What makes a minibinder fit a DivIVA domain-containing protein from Boudabousia

The target, a DivIVA domain-containing protein from Boudabousia: MFSRVGSLRKGYSVAEVDAFLEEARAAYEGDSTEVDANTVLEKVFKEERGGYSRVEVDTTLDRLIAAFVKRDRADFVNRNGQQAWLDFVAERAATLYPRLLAEAGQRFPSPKRGYPGYRRSEVDEFMNVISAFFNDGSDLTANDVRTVVFRSARGSKAYDEAVVDAYLNRVLEVMLAVE
The starting binder, a minibinder of 70 residues: SEEEQEKILAEIEEAIITGKKEFRKEFKGKDPKSKKYQKAKFERYGLLYIKLKAAKGLASALKFENKLLQ

A model of the two together, with the target as the first chain:
Amino acid sequence: MFSRVGSLRKGYSVAEVDAFLEEARAAYEGDSTEVDANTVLEKVFKEERGGYSRVEVDTTLDRLIAAFVKRDRADFVNRNGQQAWLDFVAERAATLYPRLLAEAGQRFPSPKRGYPGYRRSEVDEFMNVISAFFNDGSDLTANDVRTVVFRSARGSKAYDEAVVDAYLNRVLEVMLAVE
Amino acid sequence: SEEEQEKILAEIEEAIITGKKEFRKEFKGKDPKSKKYQKAKFERYGLLYIKLKAAKGLASALKFENKLLQ
Repeated sequence: MFSRVGSLRKGYSVAEVDAFLEEARAAYEGDSTEVDANTVLEKVFKEERGGYSRVEVDTTLDRLIAAFVKRDRADFVNRNGQQAWLDFVAERAATLYPRLLAEAGQRFPSPKRGYPGYRRSEVDEFMNVISAFFNDGSDLTANDVRTVVFRSARGSKAYDEAVVDAYLNRVLEVMLAVE
Repeated sequence: SEEEQEKILAEIEEAIITGKKEFRKEFKGKDPKSKKYQKAKFERYGLLYIKLKAAKGLASALKFENKLLQ
């Protein structure tokens, strides 16, 4: 039940969004195991003229991700106890730290030849923000990670987009686990 | 239980204080940009900040649920 964009503009495919949200609802209620927080995070919809508002759908997906994370945390704590949850989160965070220790400009591989990537200076600046969150307790939110934008670059000025995106998704997972 | 949560929080906070104190002694005057410095900071108390955030988030979630049941 999302607003449609005008017939000359593109939004998300109505059929794909409706089907996915039904699958997500079934999974949240325990009728399926096909959708979890990561499934929602990685979902990409085709676009079509007159489709659903991307902003409204994205807002709903954010709420859905948070709901799955909260349910999974409650289930984990009920099965394993509070201390096990804290250790689990810390272990996940520890896997992220080696990349933060790498020198600026050398944190991620370059994109494949001929392909654009994310500007290294902007990615490295955001990595410093992530480092402050882990080491100094500074404020950083899951939404900050989800919405960060980097300018395009090429060659030695760029990091590979897929590798950066995968890393940031792991950061997002940890942030959602502590919120 | 609230007692268990308070004990966990207190233990983590005490561990952070101890870790910071030991770190400051060992790394007084060292280059804060060096890999050795940053790695030690993380290992001594950075991970404990993550545990603390997780513990506080969990405590808040459980407190909210209890209010709804009342």

Proteins of the DivIVA family help organize growth and division in many bacteria. The stretch of this target that concerns us is mostly helical. It offers a greasy surface built from residues such as Leu86, Val89, Ala90, Ala93, Tyr97, Leu100, Leu101, Phe133 and Phe134, with Val174 and Val178 close to the chain's end. Around that surface are polar and charged residues: Arg73, Gln82, Asp87, Asn135 and Asp136. The starting binder meets it almost entirely through its second helix. There Ile50, Ala54, Ala55 and Leu58 touch greasy residues, while Lys41 and Lys51 form salt bridges with the target's Asp136 and Asp87. Structures and binding outcomes alike are a prediction model's presumably reasonable guesses, and nothing here was measured.

Each mutant below is compared with the parent sequence, meaning the best design up to that point.

Q: Take the starting binder as the parent sequence and make Q5L + L47P. Gln5, on the first helix, only grazes the target's Gln82, and Leu47, on the second, lies against the target's Ala90. What happens?

A: The mutant is predicted to bind better, and both substitutions are carried forward. Leu5 now makes fuller contact with Gln82, while Pro47 has only light contact with Ala90 and Tyr97. Nearby, the binder's Phe42 gains Leu100, Leu101 and Ser131 but loses Ala94. The added contacts of Leu5 and Phe42 may explain the gain, though the two substitutions cannot be separated.

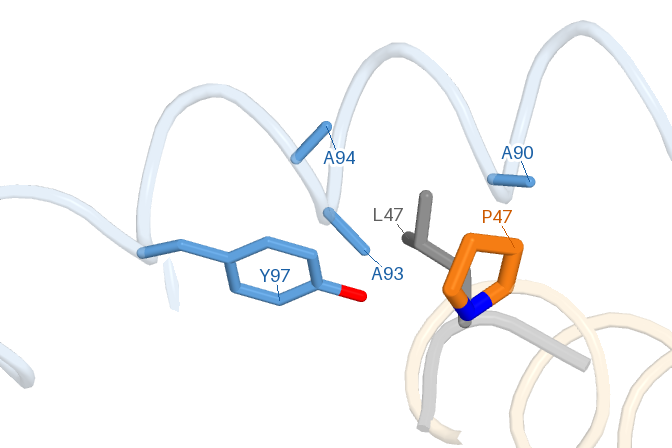
L47P, shown with the target's Ala90, Ala93, Ala94 and Tyr97; the old side chain is gray, the new one orange and the target's residues blue. Only one of the repeated predictions is pictured each time, with dashes for its possible hydrogen bonds; the text goes by what most predictions agree on, which may be fewer bonds.

Q: Now try F42K + P47L. Phe42 touches the target's Tyr97, Leu100, Leu101, Ser131 and Asn135, and its backbone hydrogen-bonds to Asn135. Pro47 makes only light contact. Does a lysine at 42 with a leucine back at 47 change the balance?

A: Hardly: this mutant is predicted to bind about as well as the parent sequence, which stays as it was. Lys42 keeps only Tyr97, while Leu47 gains Ala93, Ala94 and fuller contact with Tyr97. Perhaps the greasy contacts won at 47 offset those lost at 42, but the pair was only tested together.

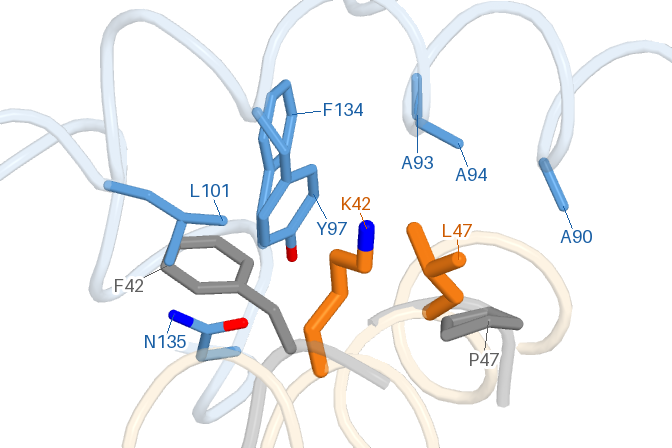
F42K and P47L, with the target's Ala90, Ala93, Ala94, Tyr97, Leu101, Phe134 and Asn135.

Q: What if aromatic rings go in at two places, Q38Y + P47F? Gln38, near the start of the second helix, lightly touches the target's Leu101 and Asn135, and Pro47 sits lightly by Ala90 and Tyr97.

A: This mutant is predicted to bind much worse, so neither substitution is kept. Tyr38 retains only a light touch on Leu101, and Phe47 one on Ala90. Phe42, itself unchanged, loses Leu100, Leu101 and Ser131. The new rings may be too bulky for their places and disturb Phe42, but which one matters more is unknown.

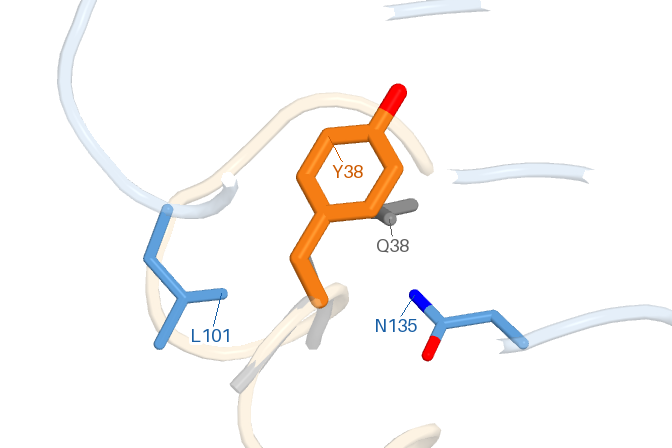
Q38Y, with the target's Leu101 and Asn135.

Q: Consider L9I + K39E. Leu9 is on the first helix and has no steady contact with the target. Lys39, on the second, lies against the target's Leu101. What does a change of shape at one and a reversal of charge at the other do?

A: Binding is predicted to be better, and both substitutions join the parent sequence. Glu39 still touches Leu101, and Ile9 still touches nothing steadily. The change shows up at Ile50, which gains Val174 and Val178 and gives up Val89. Why these substitutions should have that effect is not clear from the contacts.

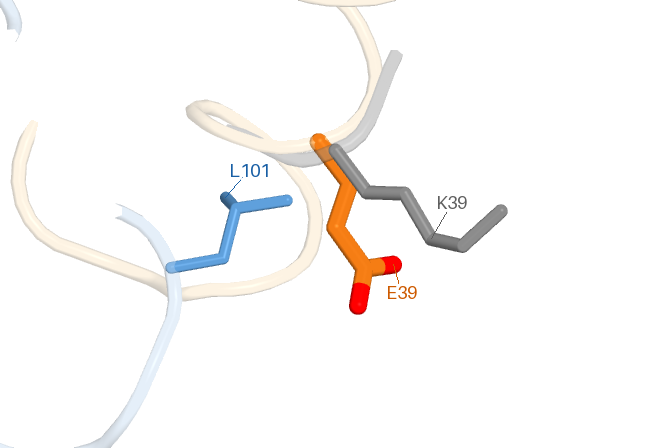
K39E, with the target's Leu101.

Q: Both lysines that form salt bridges can be replaced at once: K41S + K51N. Lys41 pairs with the target's Asp136 and touches Asn135; Lys51 pairs with Asp87 and touches Leu86 and Ala90. Can uncharged side chains stand in for them?

A: Not according to the model, which predicts much worse binding; the parent sequence stands. Ser41 only grazes Asn135, Asn51 only grazes Leu86 and Ala90, and both salt bridges are gone. Ile50 also loses Phe133. The likely reason is charge, since neither serine nor asparagine can pair with an aspartate as lysine does.

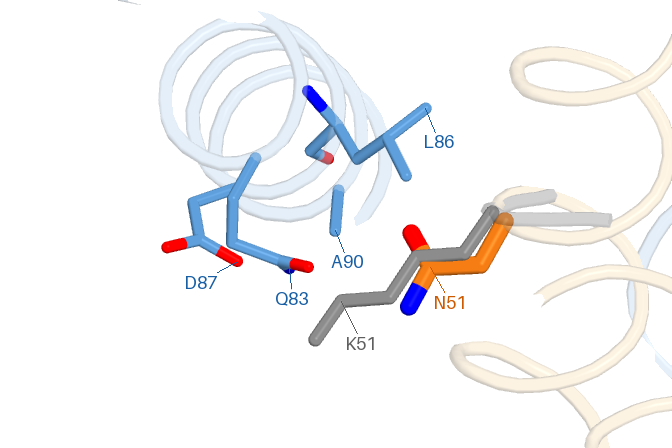
K51N, with the target's Gln83, Leu86, Asp87 and Ala90.

Q: Next comes I8F + L58Y. Ile8, on the first helix, lightly touches the target's Gln83 and Leu86. Leu58, on the second, lies against Arg73, Val77, Gln82 and Trp85. How do two aromatic side chains fare here?

A: The mutant is predicted to bind much worse and is dropped. The model does not place either new side chain reliably, so there are no contacts to compare. Excess bulk is a possible cause, no more than that.

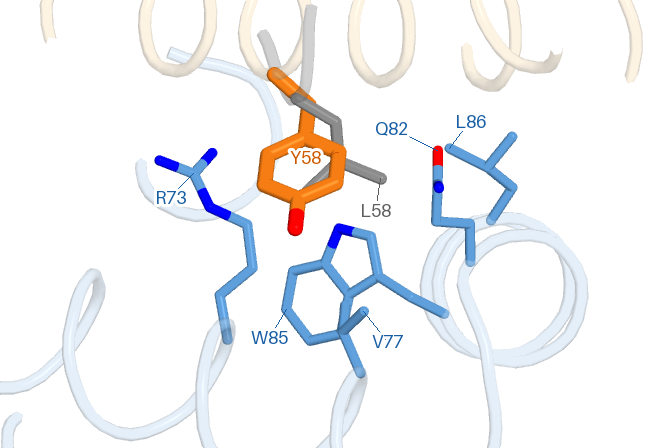
L58Y, with the target's Arg73, Val77, Gln82, Trp85 and Leu86.

Q: Two small residues of the second helix grow in G46L + A54I. Gly46 is lightly in touch with the target's Tyr97 and Phe134, and Ala54 lies against Val178. Does more greasy surface help?

A: Much worse binding is predicted, and the parent sequence is unchanged. Again the new side chains have no dependable position. Both are larger than what they replace, so crowding is a fair guess, but the contacts cannot confirm it.

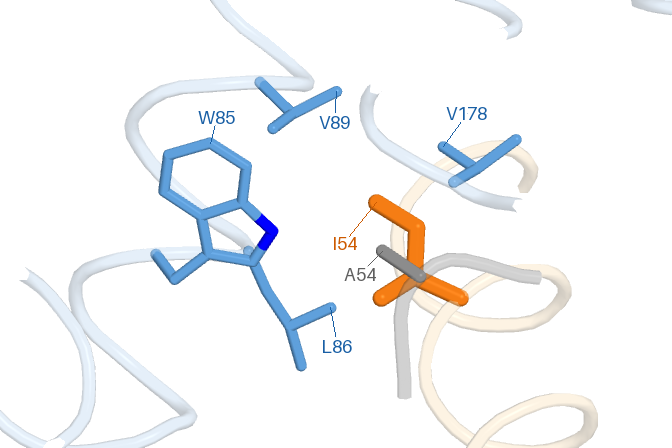
A54I, with the target's Trp85, Leu86, Val89 and Val178.

Q: How about P47E + L62V? Pro47 lightly touches the target's Tyr97, and Leu62, further along the same helix, lightly touches Gln82.

A: The prediction is much worse binding, and both substitutions are discarded. Glu47 does gain fuller contact with Ala90, yet Val62 loses its touch on Gln82. Phe42 swaps Leu100, Leu101 and Ser131 for Ala94, and Ala54 picks up Val89. A charged side chain is probably a poor partner for an alanine, though the share of L62V is unknown.

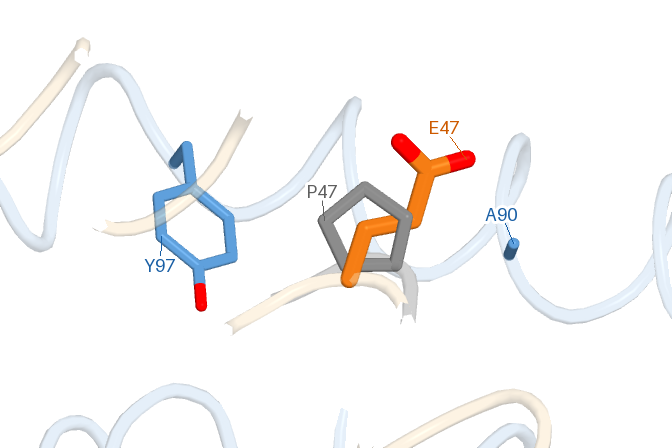
P47E, with the target's Ala90 and Tyr97.

Q: Suppose the lysine moves, in effect, from 51 to 55: K51A + A55K. Lys51 has its salt bridge with the target's Asp87 and touches Leu86 and Ala90, while Ala55 lies against Leu86.

A: This mutant is predicted to bind much worse, and the parent sequence remains. Neither new side chain is placed with confidence. Alanine has no charge to offer Asp87, and a long charged lysine seems ill suited to greasy Leu86; either could contribute.

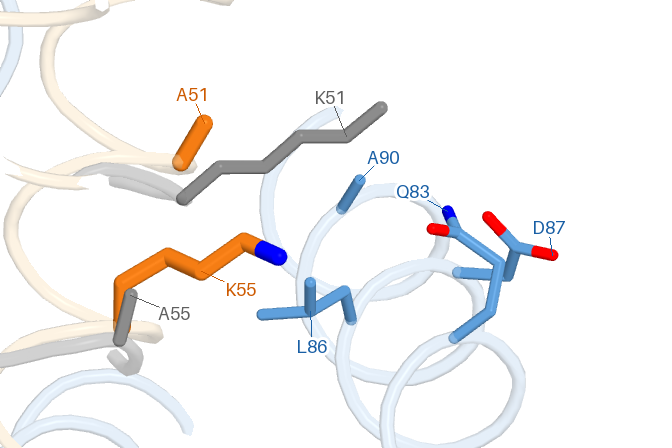
K51A and A55K, with the target's Gln83, Leu86, Asp87 and Ala90.

Q: E39K + G57N restores the lysine at 39 and adds a side chain at 57. Glu39 touches the target's Leu101; Gly57 just reaches Arg73 and Val178. Will new polar contacts pay?

A: They do not in the model: binding is predicted to be much worse, and Glu39 and Gly57 stay. Lys39 still touches Leu101. Asn57 hydrogen-bonds to Arg73 and to the backbone of Glu179, and touches Val178 and Glu179. Meanwhile Ala54 loses Val178 and Leu58 loses Trp85. The added bulk at 57 may cost more in greasy contact than its hydrogen bonds return.

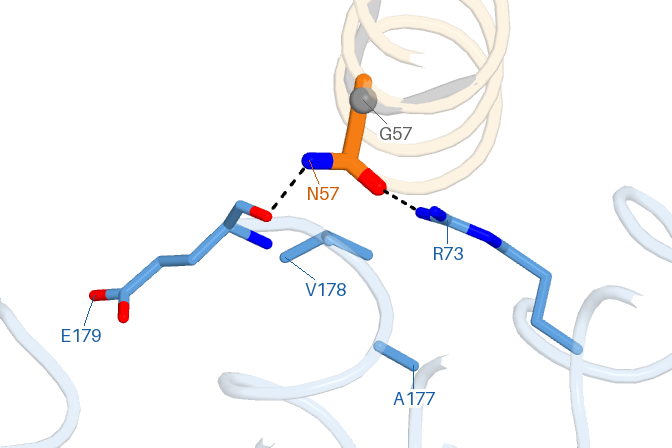
G57N, with the target's Arg73, Ala177, Val178 and Glu179.

Q: In K41N + Y49K, one lysine goes and another arrives. Lys41 touches the target's Asn135 and pairs with Asp136. Tyr49 touches Asn135, Asp136 and Gly137. Can Lys49 take over?

A: Much worse binding is the prediction, so the parent sequence keeps Lys41 and Tyr49. Lys49 does form a salt bridge with Asp136 and a hydrogen bond to the backbone of Asn135, but Asn41 has no steady contact left. Ile50 also loses Phe133 and Val174. Replacing the salt bridge from another position apparently does not make up for the other losses.

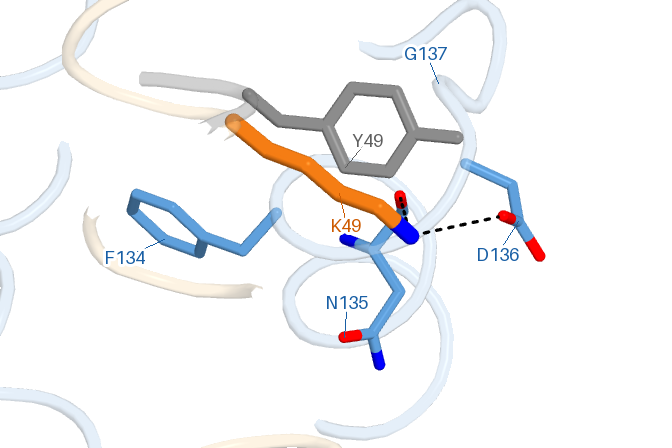
Y49K, with the target's Phe134, Asn135, Asp136 and Gly137.

Q: Here is Y49K with a different partner, Q38S. In the present parent sequence, Gln38 hydrogen-bonds to the target's Asn135, and Tyr49 touches Asn135, Asp136 and Gly137. What now?

A: Once more the mutant is predicted to bind much worse, and it is set aside. Ser38 gives up the hydrogen bond for a light touch on Leu101. Lys49 is left with a hydrogen bond to the backbone of Asn135. Pro47 gains Tyr97 and Ala54 gains Val89, but Ile50 loses Ala90, Phe133 and Val174. Lysine lacks tyrosine's aromatic ring, which may matter here, though Q38S could share the blame.

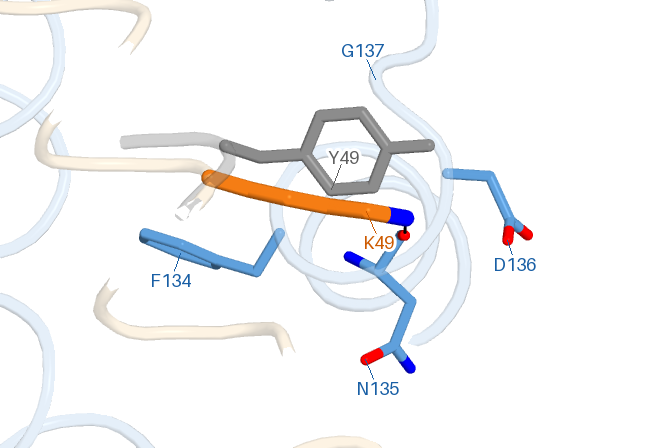
Y49K, with the target's Phe134, Asn135, Asp136 and Gly137.

Q: S1D + L58F joins a change at the very start of the binder to one on the second helix. Ser1 lightly touches the target's Gln82; Leu58 lies against Arg73, Val77, Gln82 and Trp85. Does phenylalanine suit position 58?

A: The pair is predicted to bind much worse, and Ser1 and Leu58 remain. Asp1 gains a hydrogen bond from its backbone to Gln82. Phe58 keeps three of its neighbors but loses Trp85. That single loss seems small beside so large a drop, so the contacts explain it only in part.

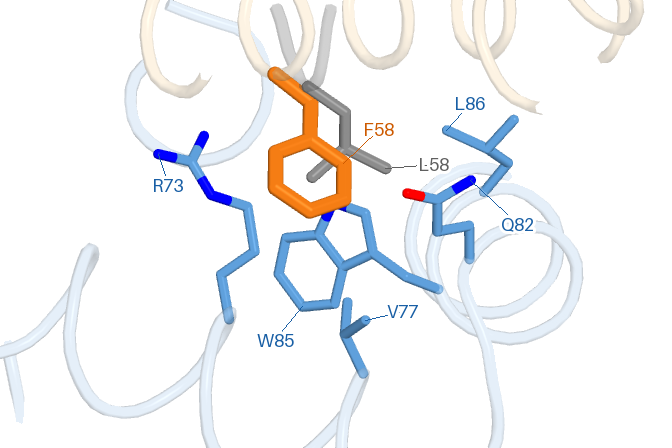
L58F, with the target's Arg73, Val77, Gln82, Trp85 and Leu86.

Q: Can polar side chains at the edge add something? I8K + K35Q tests it. Ile8 lightly touches the target's Gln83 and Leu86, and Lys35, at the start of the second helix, lightly touches Leu101.

A: The mutant is predicted to bind about as well as before, so the parent sequence is kept. Lys8 gains a hydrogen bond to Gln83 and fuller contact with Leu86, and Gln35 gains a hydrogen bond to the backbone of Leu101. These extra contacts bring no predicted benefit, and nothing in the contacts themselves shows why.

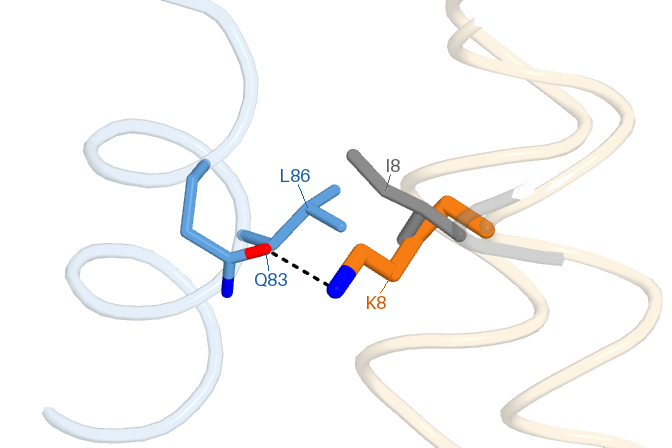
I8K, with the target's Gln83 and Leu86.

Q: I8V + A54N trims one side chain and makes another polar. Ile8 has its light touches on the target's Gln83 and Leu86, and Ala54 lies against Val178. What follows?

A: Much worse binding is predicted, and neither substitution is carried forward. Val8 keeps only the touch on Leu86. Asn54 gains a hydrogen bond to Trp85 and contacts with Leu86 and Val89 while keeping Val178. Ile50, however, loses Ala90, Val174 and Val178. A larger, polar side chain at 54 may fit poorly among greasy neighbors.

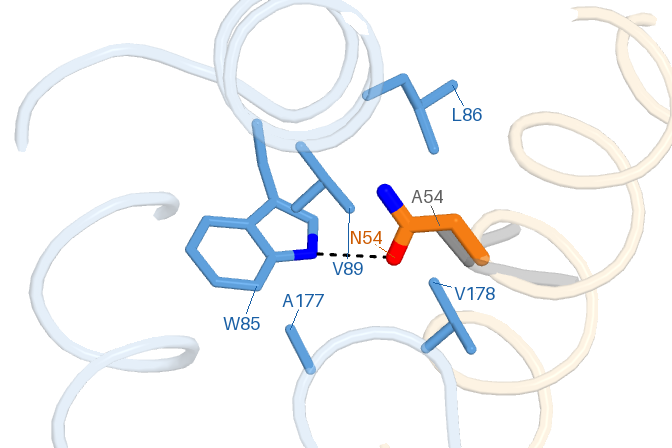
A54N, with the target's Trp85, Leu86, Val89, Ala177 and Val178.

Q: Tyrosine returns to position 58, this time beside another tyrosine: K41Y + L58Y. Lys41 touches the target's Asn135 and pairs with Asp136; Leu58 lies against Arg73, Val77, Gln82 and Trp85. How does this pair do?

A: The mutant is predicted to bind much worse, leaving the parent sequence as it was. Tyr41 still touches Asn135 but loses the salt bridge, and Tyr58 loses Trp85. Gly46 gains a backbone hydrogen bond to Tyr97 and Ile50 gains Val89, while Ile50 loses Phe133 and Val174 and Tyr49 loses Gly137. The missing positive charge at 41 is one plausible cause.

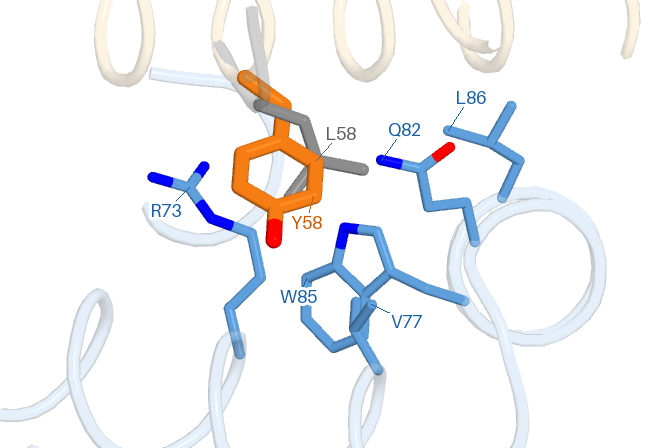
L58Y, with the target's Arg73, Val77, Gln82, Trp85 and Leu86.

Q: Turn to R44F + L62I, both on the second helix. Arg44 has no steady contact with the target, and Leu62 lightly touches Gln82. Can such quiet positions matter?

A: In the model they can: the mutant is predicted to bind better, and both substitutions are adopted. Yet Phe44 still has no steady contact, and Ile62 touches Gln82 as lightly as leucine did. Lys41 gains further contact with Asp136, and Ile50 loses Phe133. These small shifts do not explain the improvement.

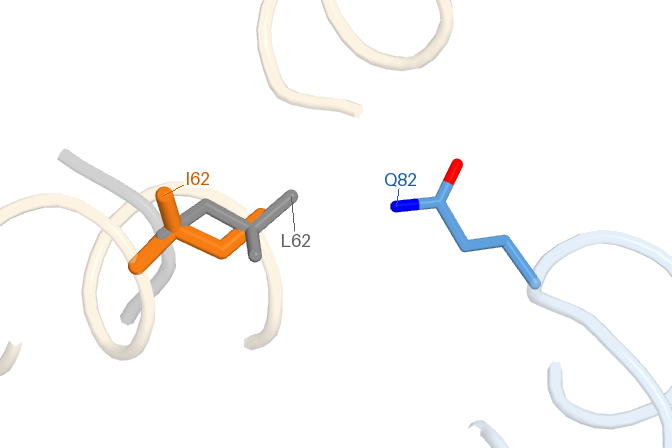
L62I, with the target's Gln82.

The overall best design is therefore the starting binder with Q5L + L9I + K39E + R44F + L47P + L62I, and it is predicted to bind much better than the start.

The final binder: SEEELEKIIAEIEEAIITGKKEFRKEFKGKDPKSKKYQEAKFEFYGPLYIKLKAAKGLASAIKFENKLLQ

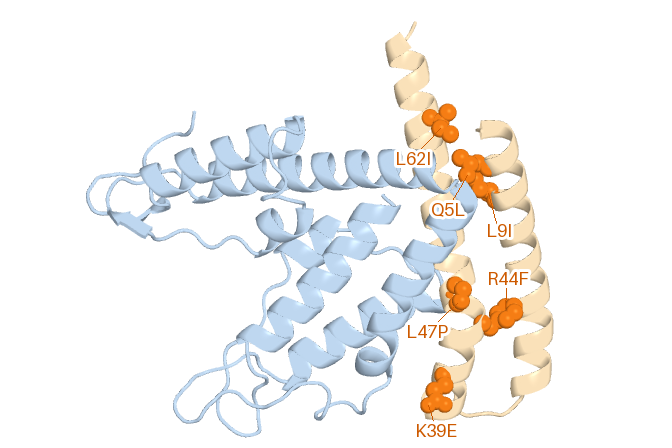
The whole final complex, with the target in pale blue, the binder in pale orange and the side chains that differ from the start as orange spheres.

What does this target want from a binder? The predictions favor a second helix with a greasy, closely fitted face. Leu58 sits against Arg73, Val77, Gln82 and Trp85, and every mutant with tyrosine or phenylalanine there does much worse, always alongside another substitution. Ile50 reaches Ala90, Ala93, Phe134, Val174 and Val178; it was never replaced, so its importance is inferred from contacts alone. Positions 54 and 55 favor small alanine, and glycine at 46 and 57 is best left alone, though each of these was tested only in pairs.

Beside that face, the predictions favor positive charge at two places: Lys41 for Asp136 and Lys51 for Asp87. Every mutant lacking either lysine does much worse. Tyr49 is favored over lysine near Asn135, Asp136 and Gly137, and Gln38, which hydrogen-bonds to Asn135, over serine or tyrosine, again with partners in play.

Some positions are less settled. Phe42 has many contacts, yet lysine there, with leucine at 47, comes out even. At 47, proline belongs to the best design, while phenylalanine and glutamate appear only in much worse mutants. Position 8 accepts lysine without predicted gain. The benefits at 5, 9, 39, 44, 47 and 62 came in pairs, so no single substitution can claim them. The things to avoid are added bulk on the small residues, loss of the two lysines, and trust in a new hydrogen bond that comes at the expense of greasy contact.